Side-chain swaps in a nanobody against a bacterial ABM domain protein

The target was a bacterial ABM domain-containing protein, possibly a single domain of a longer chain. Its site combined a largely hydrophobic patch between helices with neighboring strands that offered backbone hydrogen bonds.

Target sequence: MYGLIGRMLSVDGQRDALLDLLLEGTGEMPGCVSYIVARDPKDPNGIWITEVWETQAHHMASLKLPAVQTTIAKARPIIAGFAERFETEPVLRS

Starting nanobody (VHH): EVQLAESGGGLVEPGGSLRLSCAASGRTISDDLLGWGRQAPGKQRELVATIKADGTTNYVDSVKGRFTISRDNAKNTVYLQMNSLKPEDTAVYYCNAVDGFWGAGAEQSWGQGTQVTVSS

Predicted structure:
């Protein structure tokens, strides 16, 4: 298992628009076990993202998917930055 | 693979100015999302300014109108001009470069930091 925890920042007033794009663009990705997006309650522009993938290769391949690329292009004007990033080794309940 | 080296920090009186520089090596950062974060003692690091490859900038409210981020792609360098400094700007300032613009997996690099102290 390959895990990622990160925090994206939206442009002021655009967090919910960025959340909508994240939810639209991340459906049905090969090797994606979990993809959870959440509002940061301490930062009105902050979005926490928790990703679990079967392998790192599946995560890297997802960035080349046409639906993901289309979503990235729409999101780029409303992304302000990237903050925390952690790699993890998820342990799932059997 | 990118190494980021900050400079230009120091001690300055309230109302003063500093210009921070961040030189990148190991690869070109001309297509990266570049930024400056800061970490005050006992606090989490906060991203205060960013600049996209197309020159579009974003700032947190606490520094708007006082700080200006800029980039010089020919020198592989990003800058932070800090004017009208306040004691609450005291922090270690870190340069940030993000390659690949998506999700939790965006590749981020941070420098070692430069201390800015605003005190009379």
């Amino acid at each position: 298992m390959y895990g990622l925890i990160g925090r994206m920042l939206s442009v002021d007033g655009q967090r919910d628009a960025l959340l909508d794009l994240l939810l639209e663009g991340t459906g049905e990705m090969p090797g994606c076990v979990s993809y959870i997006v959440a509002r940061d309650p301490k930062d009105p522009n902050g979005i926490w993202i928790t990703e679990v993938w079967e392998t790192q290769a599946h995560h890297m391949a997802s960035l080349k998917l046409p639906a993901v690329q289309t979503t990235i292009a729409k999101a780029r004007p409303i992304i302000a930055g990237f903050a925390e990033r952690f790699e993890t080794e998820p342990v799932l309940r059997s | 693979e990118v190494q980021l080296a900050e400079s230009g920090g120091g001690l300055v009186e309230p109302g003063g100015s500093l210009r921070l520089s961040c030189a990148a090596s190991g690869r070109t950062i001309s297509d990266d999302l570049l930024g400056w974060g800061r970490q005050a003692p006992g606090k989490q690091r906060e991203l205060v300014a960013t600049i996209k490859a197309d020159g579009t900038t974003n700032y947190v409210d606490s520094v708007k109108g006082r700080f200006t981020i800029s980039r010089d792609n020919a020198k592989n360098t990003v800058y932070l001009q800090m004017n009208s400094l306040k004691p609450e700007d005291t922090a270690v300032y870190y340069c940030n470069a993000v390659d690949g613009f998506w999700g939790a997996g965006a590749e981020q690099s941070w420098g070692q930091g430069t201390q800015v102290t605003v005190s009379s």

Numbering runs sequentially along each chain rather than by an antibody scheme. All complexes were modeled, and the binding outcomes are predictions drawn from them, not measurements. Each variant was made from the best design at that point, called the reference, and compared with it.

G100N replaced a CDR3 glycine that had no consistent contact with the target. The swap was predicted to boost binding and became part of the reference. Asn100 made no lasting contact either, while binder Thr50 stopped packing against target Ala80 and binder Lys52 lost its hydrogen bond to the backbone of target Arg76. These contacts do not explain the gain.

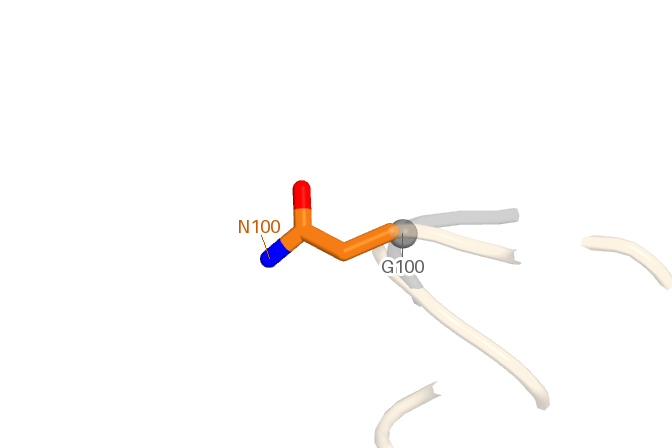
G100N, with the old residue in gray and the new in orange; target residues, blue in close-ups, are too distant to be drawn here. Here and below, any dashes link polar atoms that lie close in one sampled model; the text follows the consensus of the predictions, so the two can differ.

L33I changed a CDR1 leucine that rested against target Gly81 and Phe82. By the model, this variant was far less likely to bind. Ile33 kept Phe82 but lost Gly81, and binder Phe101 came away from target Ile79. Branching nearer the backbone probably fit this strand less well, despite similar hydrophobicity.

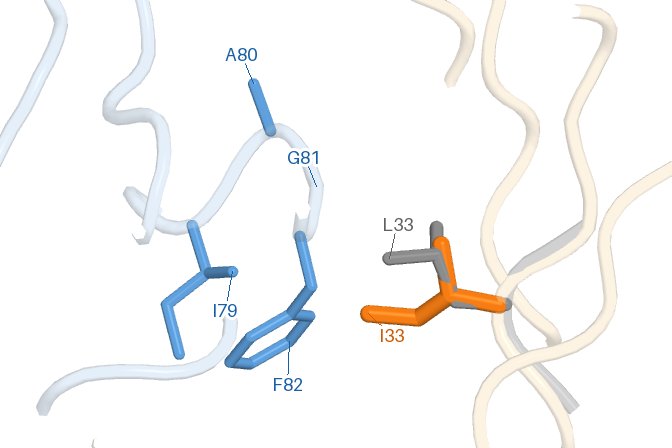
L33I beside target Ile79, Ala80, Gly81 and Phe82.

N96D put an acid at the base of CDR3, where the asparagine had no persistent target contact. It was predicted to be very damaging. Asp96 only grazed target Phe82, and binder Gln108 lost its hydrogen bond to the backbone of target Ala83. A charge without a partner may have been costly beside the aromatic ring.

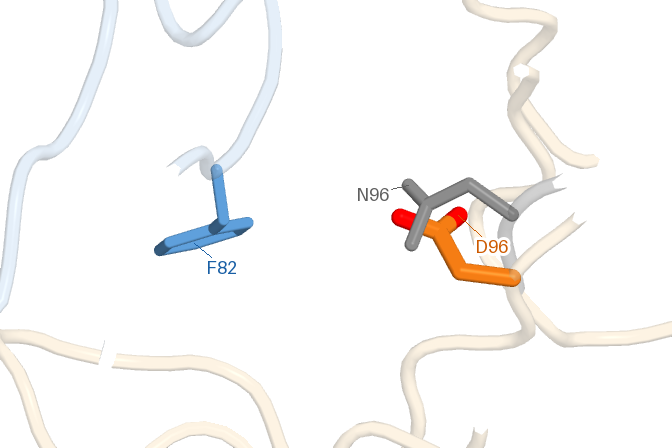
N96D with target Phe82.

W102F altered the CDR3 tryptophan lodged among target Met8, Leu22, Thr71, Ile72, Ala75 and Ile79. The swap was predicted to diminish binding. Phe102 reached target Thr26 and Val68 but gave up Met8, Ala75 and Ile79, suggesting that the smaller ring could not span this hydrophobic pocket.

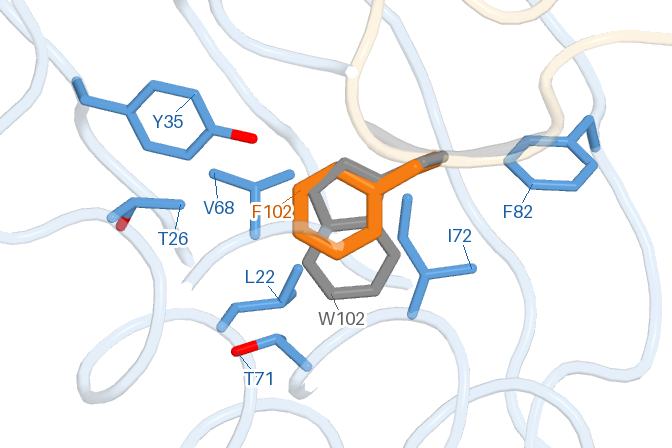
W102F among target Leu22, Thr26, Val68, Thr71 and Ile72.

L33Y placed an aromatic ring where the binder's leucine met target Gly81 and Phe82. The model rated binding as less likely. Tyr33 lay against target Arg76 instead, and CDR2 lost contacts with target Ile79 and Ala80. The ring was probably too bulky for the leucine's place on the strand.

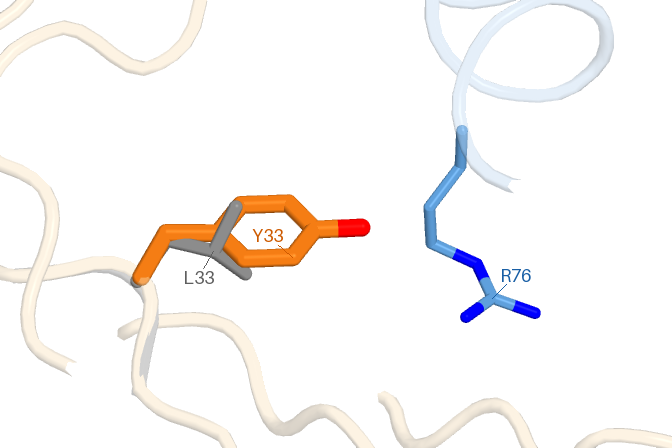
L33Y near target Arg76, with the old binder superimposed on the new pose.

F101K introduced a positive charge at a CDR3 position that touched target Arg76, Ile79 and Phe82. It was predicted to diminish binding sharply. The variant could not be placed reliably on the target, so its contacts are unknown, although repulsion from Arg76 is a plausible cause.

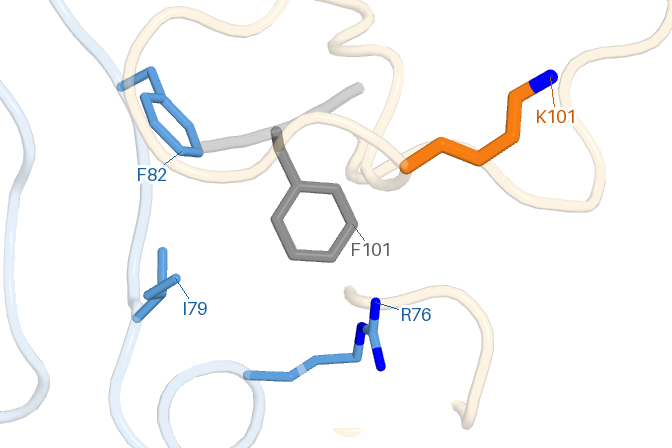
F101K overlaid on the earlier pose, with target Arg76, Ile79 and Phe82.

L33R exchanged the leucine on target Gly81 and Phe82 for a long, charged side chain. This was predicted to be highly damaging, and no dependable binding arrangement emerged. Together with the isoleucine and tyrosine results, it suggested that this spot favored both the shape and the nonpolar character of leucine.

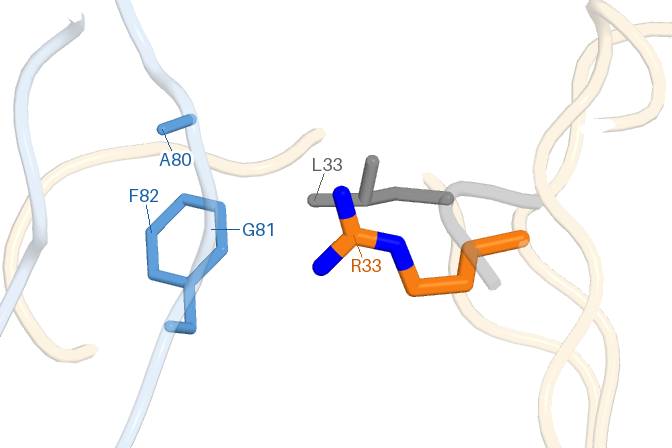
L33R with target Ala80, Gly81 and Phe82.

K52M removed the charge from a CDR2 lysine that hydrogen-bonded to the backbone of target Ile79. The variant was less likely to bind, by the model. Met52 leaned on target Arg76 without that bond, and binder Gln108 lost its packing against target Phe82. The exposed backbone apparently favored a hydrogen-bond donor, which the methionine side chain lacks.

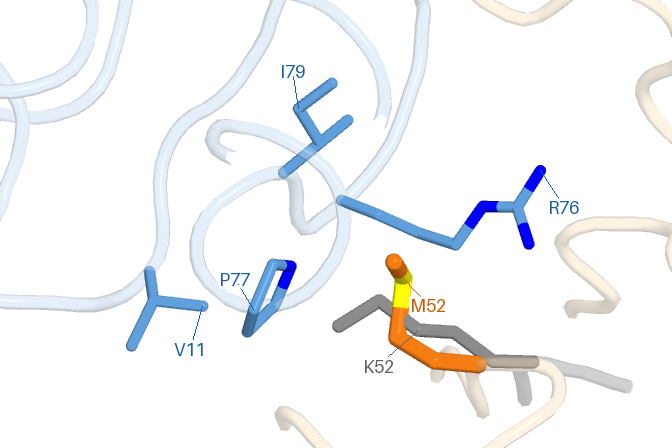
K52M near target Val11, Arg76, Pro77 and Ile79.

N58K lengthened and charged a CDR2 residue that sat against target Ala80. Predicted binding fell steeply. The model settled on no trustworthy complex, so contacts cannot supply a reason, though lysine may have been too long for the space.

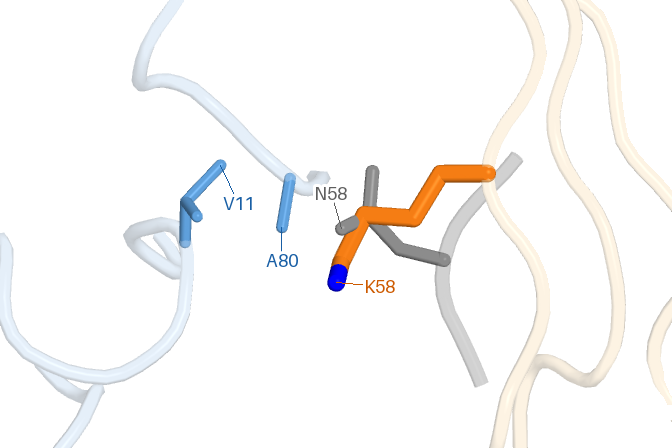
N58K with target Val11 and Ala80.

A104M enlarged a CDR3 alanine that nestled against target Leu4, Ile5, Ile49 and Glu51, its backbone hydrogen-bonded to Glu51. The swap was predicted to be damaging. Met104 lay against target Leu22 and Thr26 instead, and binder Phe101 lost its packing. The alanine's niche probably had no room for methionine, forcing the loop to sit differently.

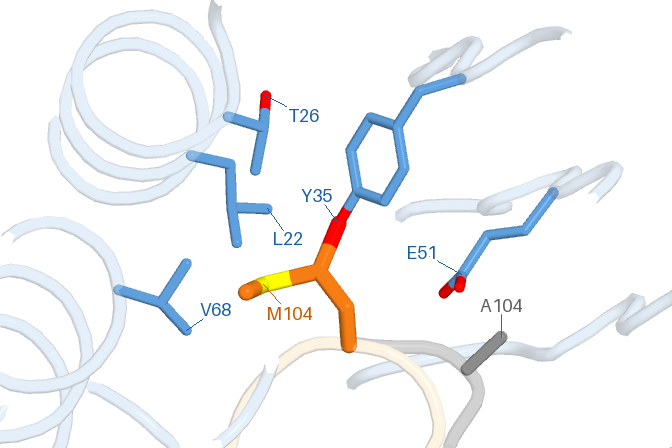
A104M with target Leu22, Thr26, Tyr35, Glu51 and Val68, the old binder superimposed on the new pose.

F101D put a short acid in place of the ring that touched target Arg76, Ile79 and Phe82. It was predicted to be advantageous and joined G100N in the reference. Asp101 gave up Ile79 but stayed against Phe82 and formed a salt bridge with Arg76. Charge complementarity would explain why aspartate and lysine had opposite effects here.

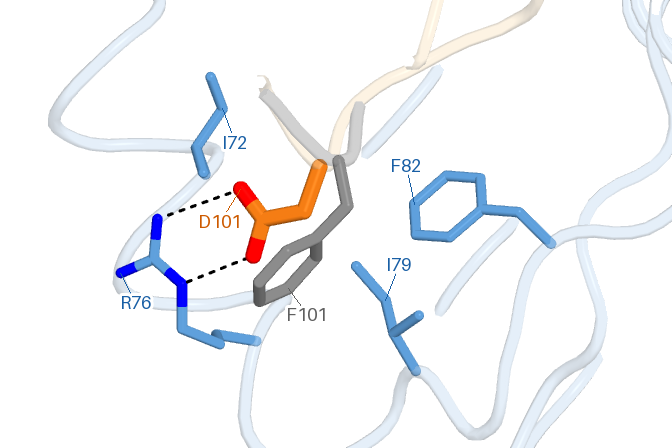
F101D beside target Ile72, Arg76, Ile79 and Phe82.

Q108I replaced a CDR3 glutamine that touched target Phe82 and hydrogen-bonded to the backbone of Ala83. By the model, the variant was more likely to bind, and it became the reference. Ile108 lay along target Phe82, Ala83, Glu84 and Arg85, while binder framework residue Leu47 also reached Ala83. Broader packing along the strand seems to have outweighed the lost hydrogen bond.

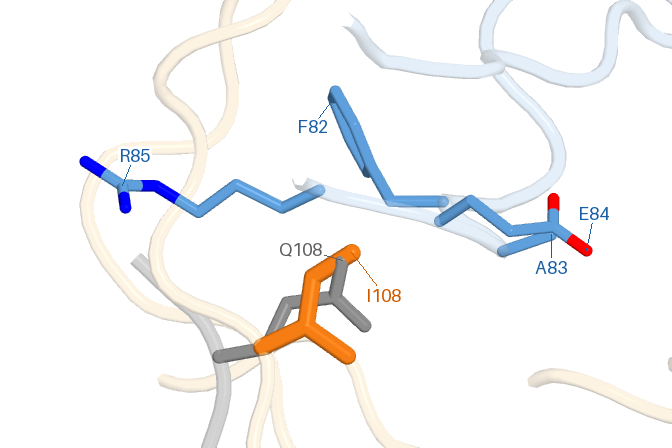
Q108I alongside target Phe82, Ala83, Glu84 and Arg85.

W102L put an aliphatic side chain in place of the pocket tryptophan, whose contacts by then also included target Leu21 and Leu63. It was predicted to diminish binding greatly. Leu102 retained only target Leu22 and Ile72, and some of the binder's strand contacts disappeared too. As with phenylalanine, hydrophobicity without tryptophan's breadth appeared insufficient.

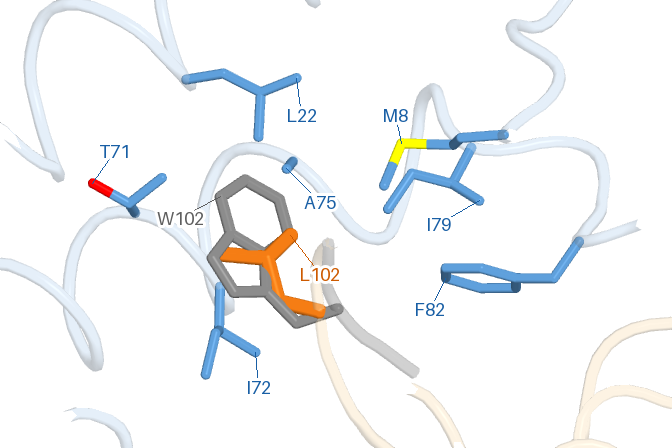
W102L among target Met8, Leu22, Thr71, Ile72, Ala75, Ile79 and Phe82.

G105Y added a ring to a CDR3 glycine whose backbone hydrogen-bonded to target Arg85. The model made this variant much less likely to bind. Tyr105 met target Met60 and Leu63, the hydrogen bond vanished, and binder Ala104 left target Leu4 and Ile5. Making room for the ring probably pulled the loop off the strands.

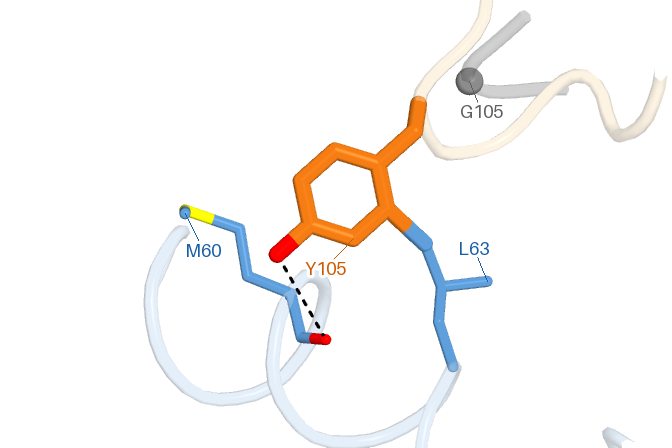
G105Y near target Met60 and Leu63, with the old binder superimposed on the new pose.

A106Y enlarged a CDR3 alanine that touched target Phe82 and bonded through its backbone to Arg85. The swap was predicted to be severely damaging. Tyr106 kept both interactions and added packing against Arg85, but the binder shifted. Its Asp101 lost target Arg76 and Phe82, and its Trp102 lost target Leu22, so the local gain likely came at the expense of the wider fit.

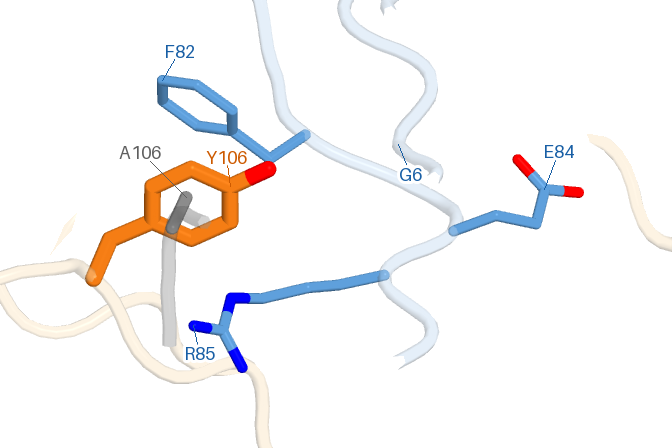
A106Y with target Gly6, Phe82, Glu84 and Arg85.

V98I added one carbon to a CDR3 valine resting on target Phe82. It was predicted to diminish binding. Ile98 still touched Phe82, but binder Leu33 lost target Gly81, perhaps because the extra bulk crowded the side chains around the ring.

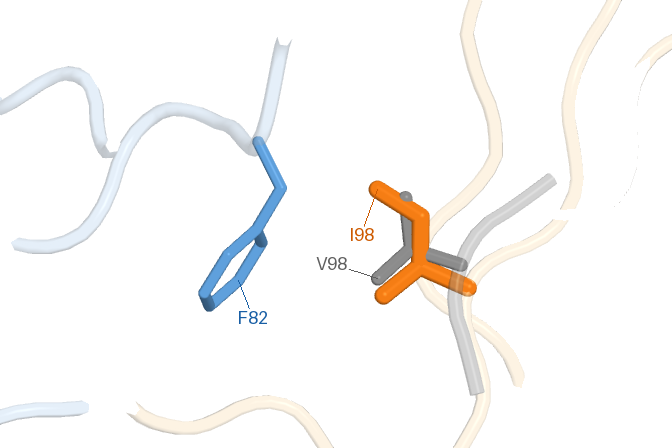
V98I beside target Phe82.

G105R placed a long, basic side chain on the glycine that hydrogen-bonded to target Arg85. The variant was far less likely to bind, by the model. Arg105 touched target Leu63 and lost the backbone bond, while binder Ala104 left target Ile5 and Ile49 and binder Trp102 left target Met8. Since tyrosine caused similar disruption, lack of room or a need for glycine's backbone freedom seems likelier than charge alone.

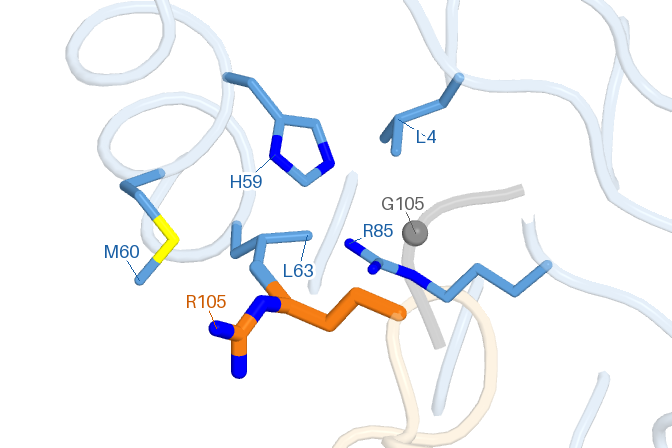
G105R with target Leu4, His59, Met60, Leu63 and Arg85.

The best design overall was G100N/F101D/Q108I. It was predicted to be far more likely to bind than the starting nanobody, and its interface was modeled with confidence.

Final sequence: EVQLAESGGGLVEPGGSLRLSCAASGRTISDDLLGWGRQAPGKQRELVATIKADGTTNYVDSVKGRFTISRDNAKNTVYLQMNSLKPEDTAVYYCNAVDNDWGAGAEISWGQGTQVTVSS

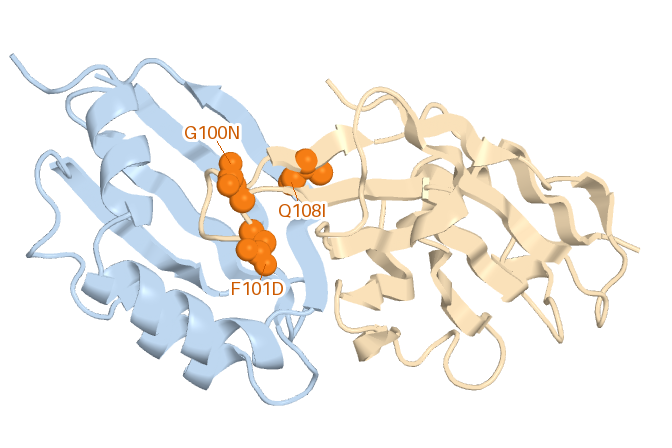
The whole final complex, with the target in pale blue, the binder in pale orange and the G100N/F101D/Q108I side chains as orange spheres.

For this target, the predictions favored a binder that filled the helical pocket with Trp102 and followed the strand from target Ala80 to Arg85 closely. Along that strand they preferred modest nonpolar side chains at binder Leu33, Val98, Ala106 and Ile108, all gathered around target Phe82. The favored polar partners were an acid at binder position 101 for target Arg76 and a donor such as binder Lys52 for the backbone of target Ile79. Asparagine was preferred at binder positions 58, 96 and 100, with Asn96 bonding to the backbone of target Phe82 in the final model and the benefit of Asn100 unexplained.

On the binder, the predictions argued against shrinking Trp102, adding bulk at Ala104, Gly105 or Ala106, placing positive charge at positions 33, 58 or 101, and putting an acid at 96. Even conservative swaps at Leu33 and Val98 lowered predicted binding, so shape deserves as much attention here as hydrophobicity.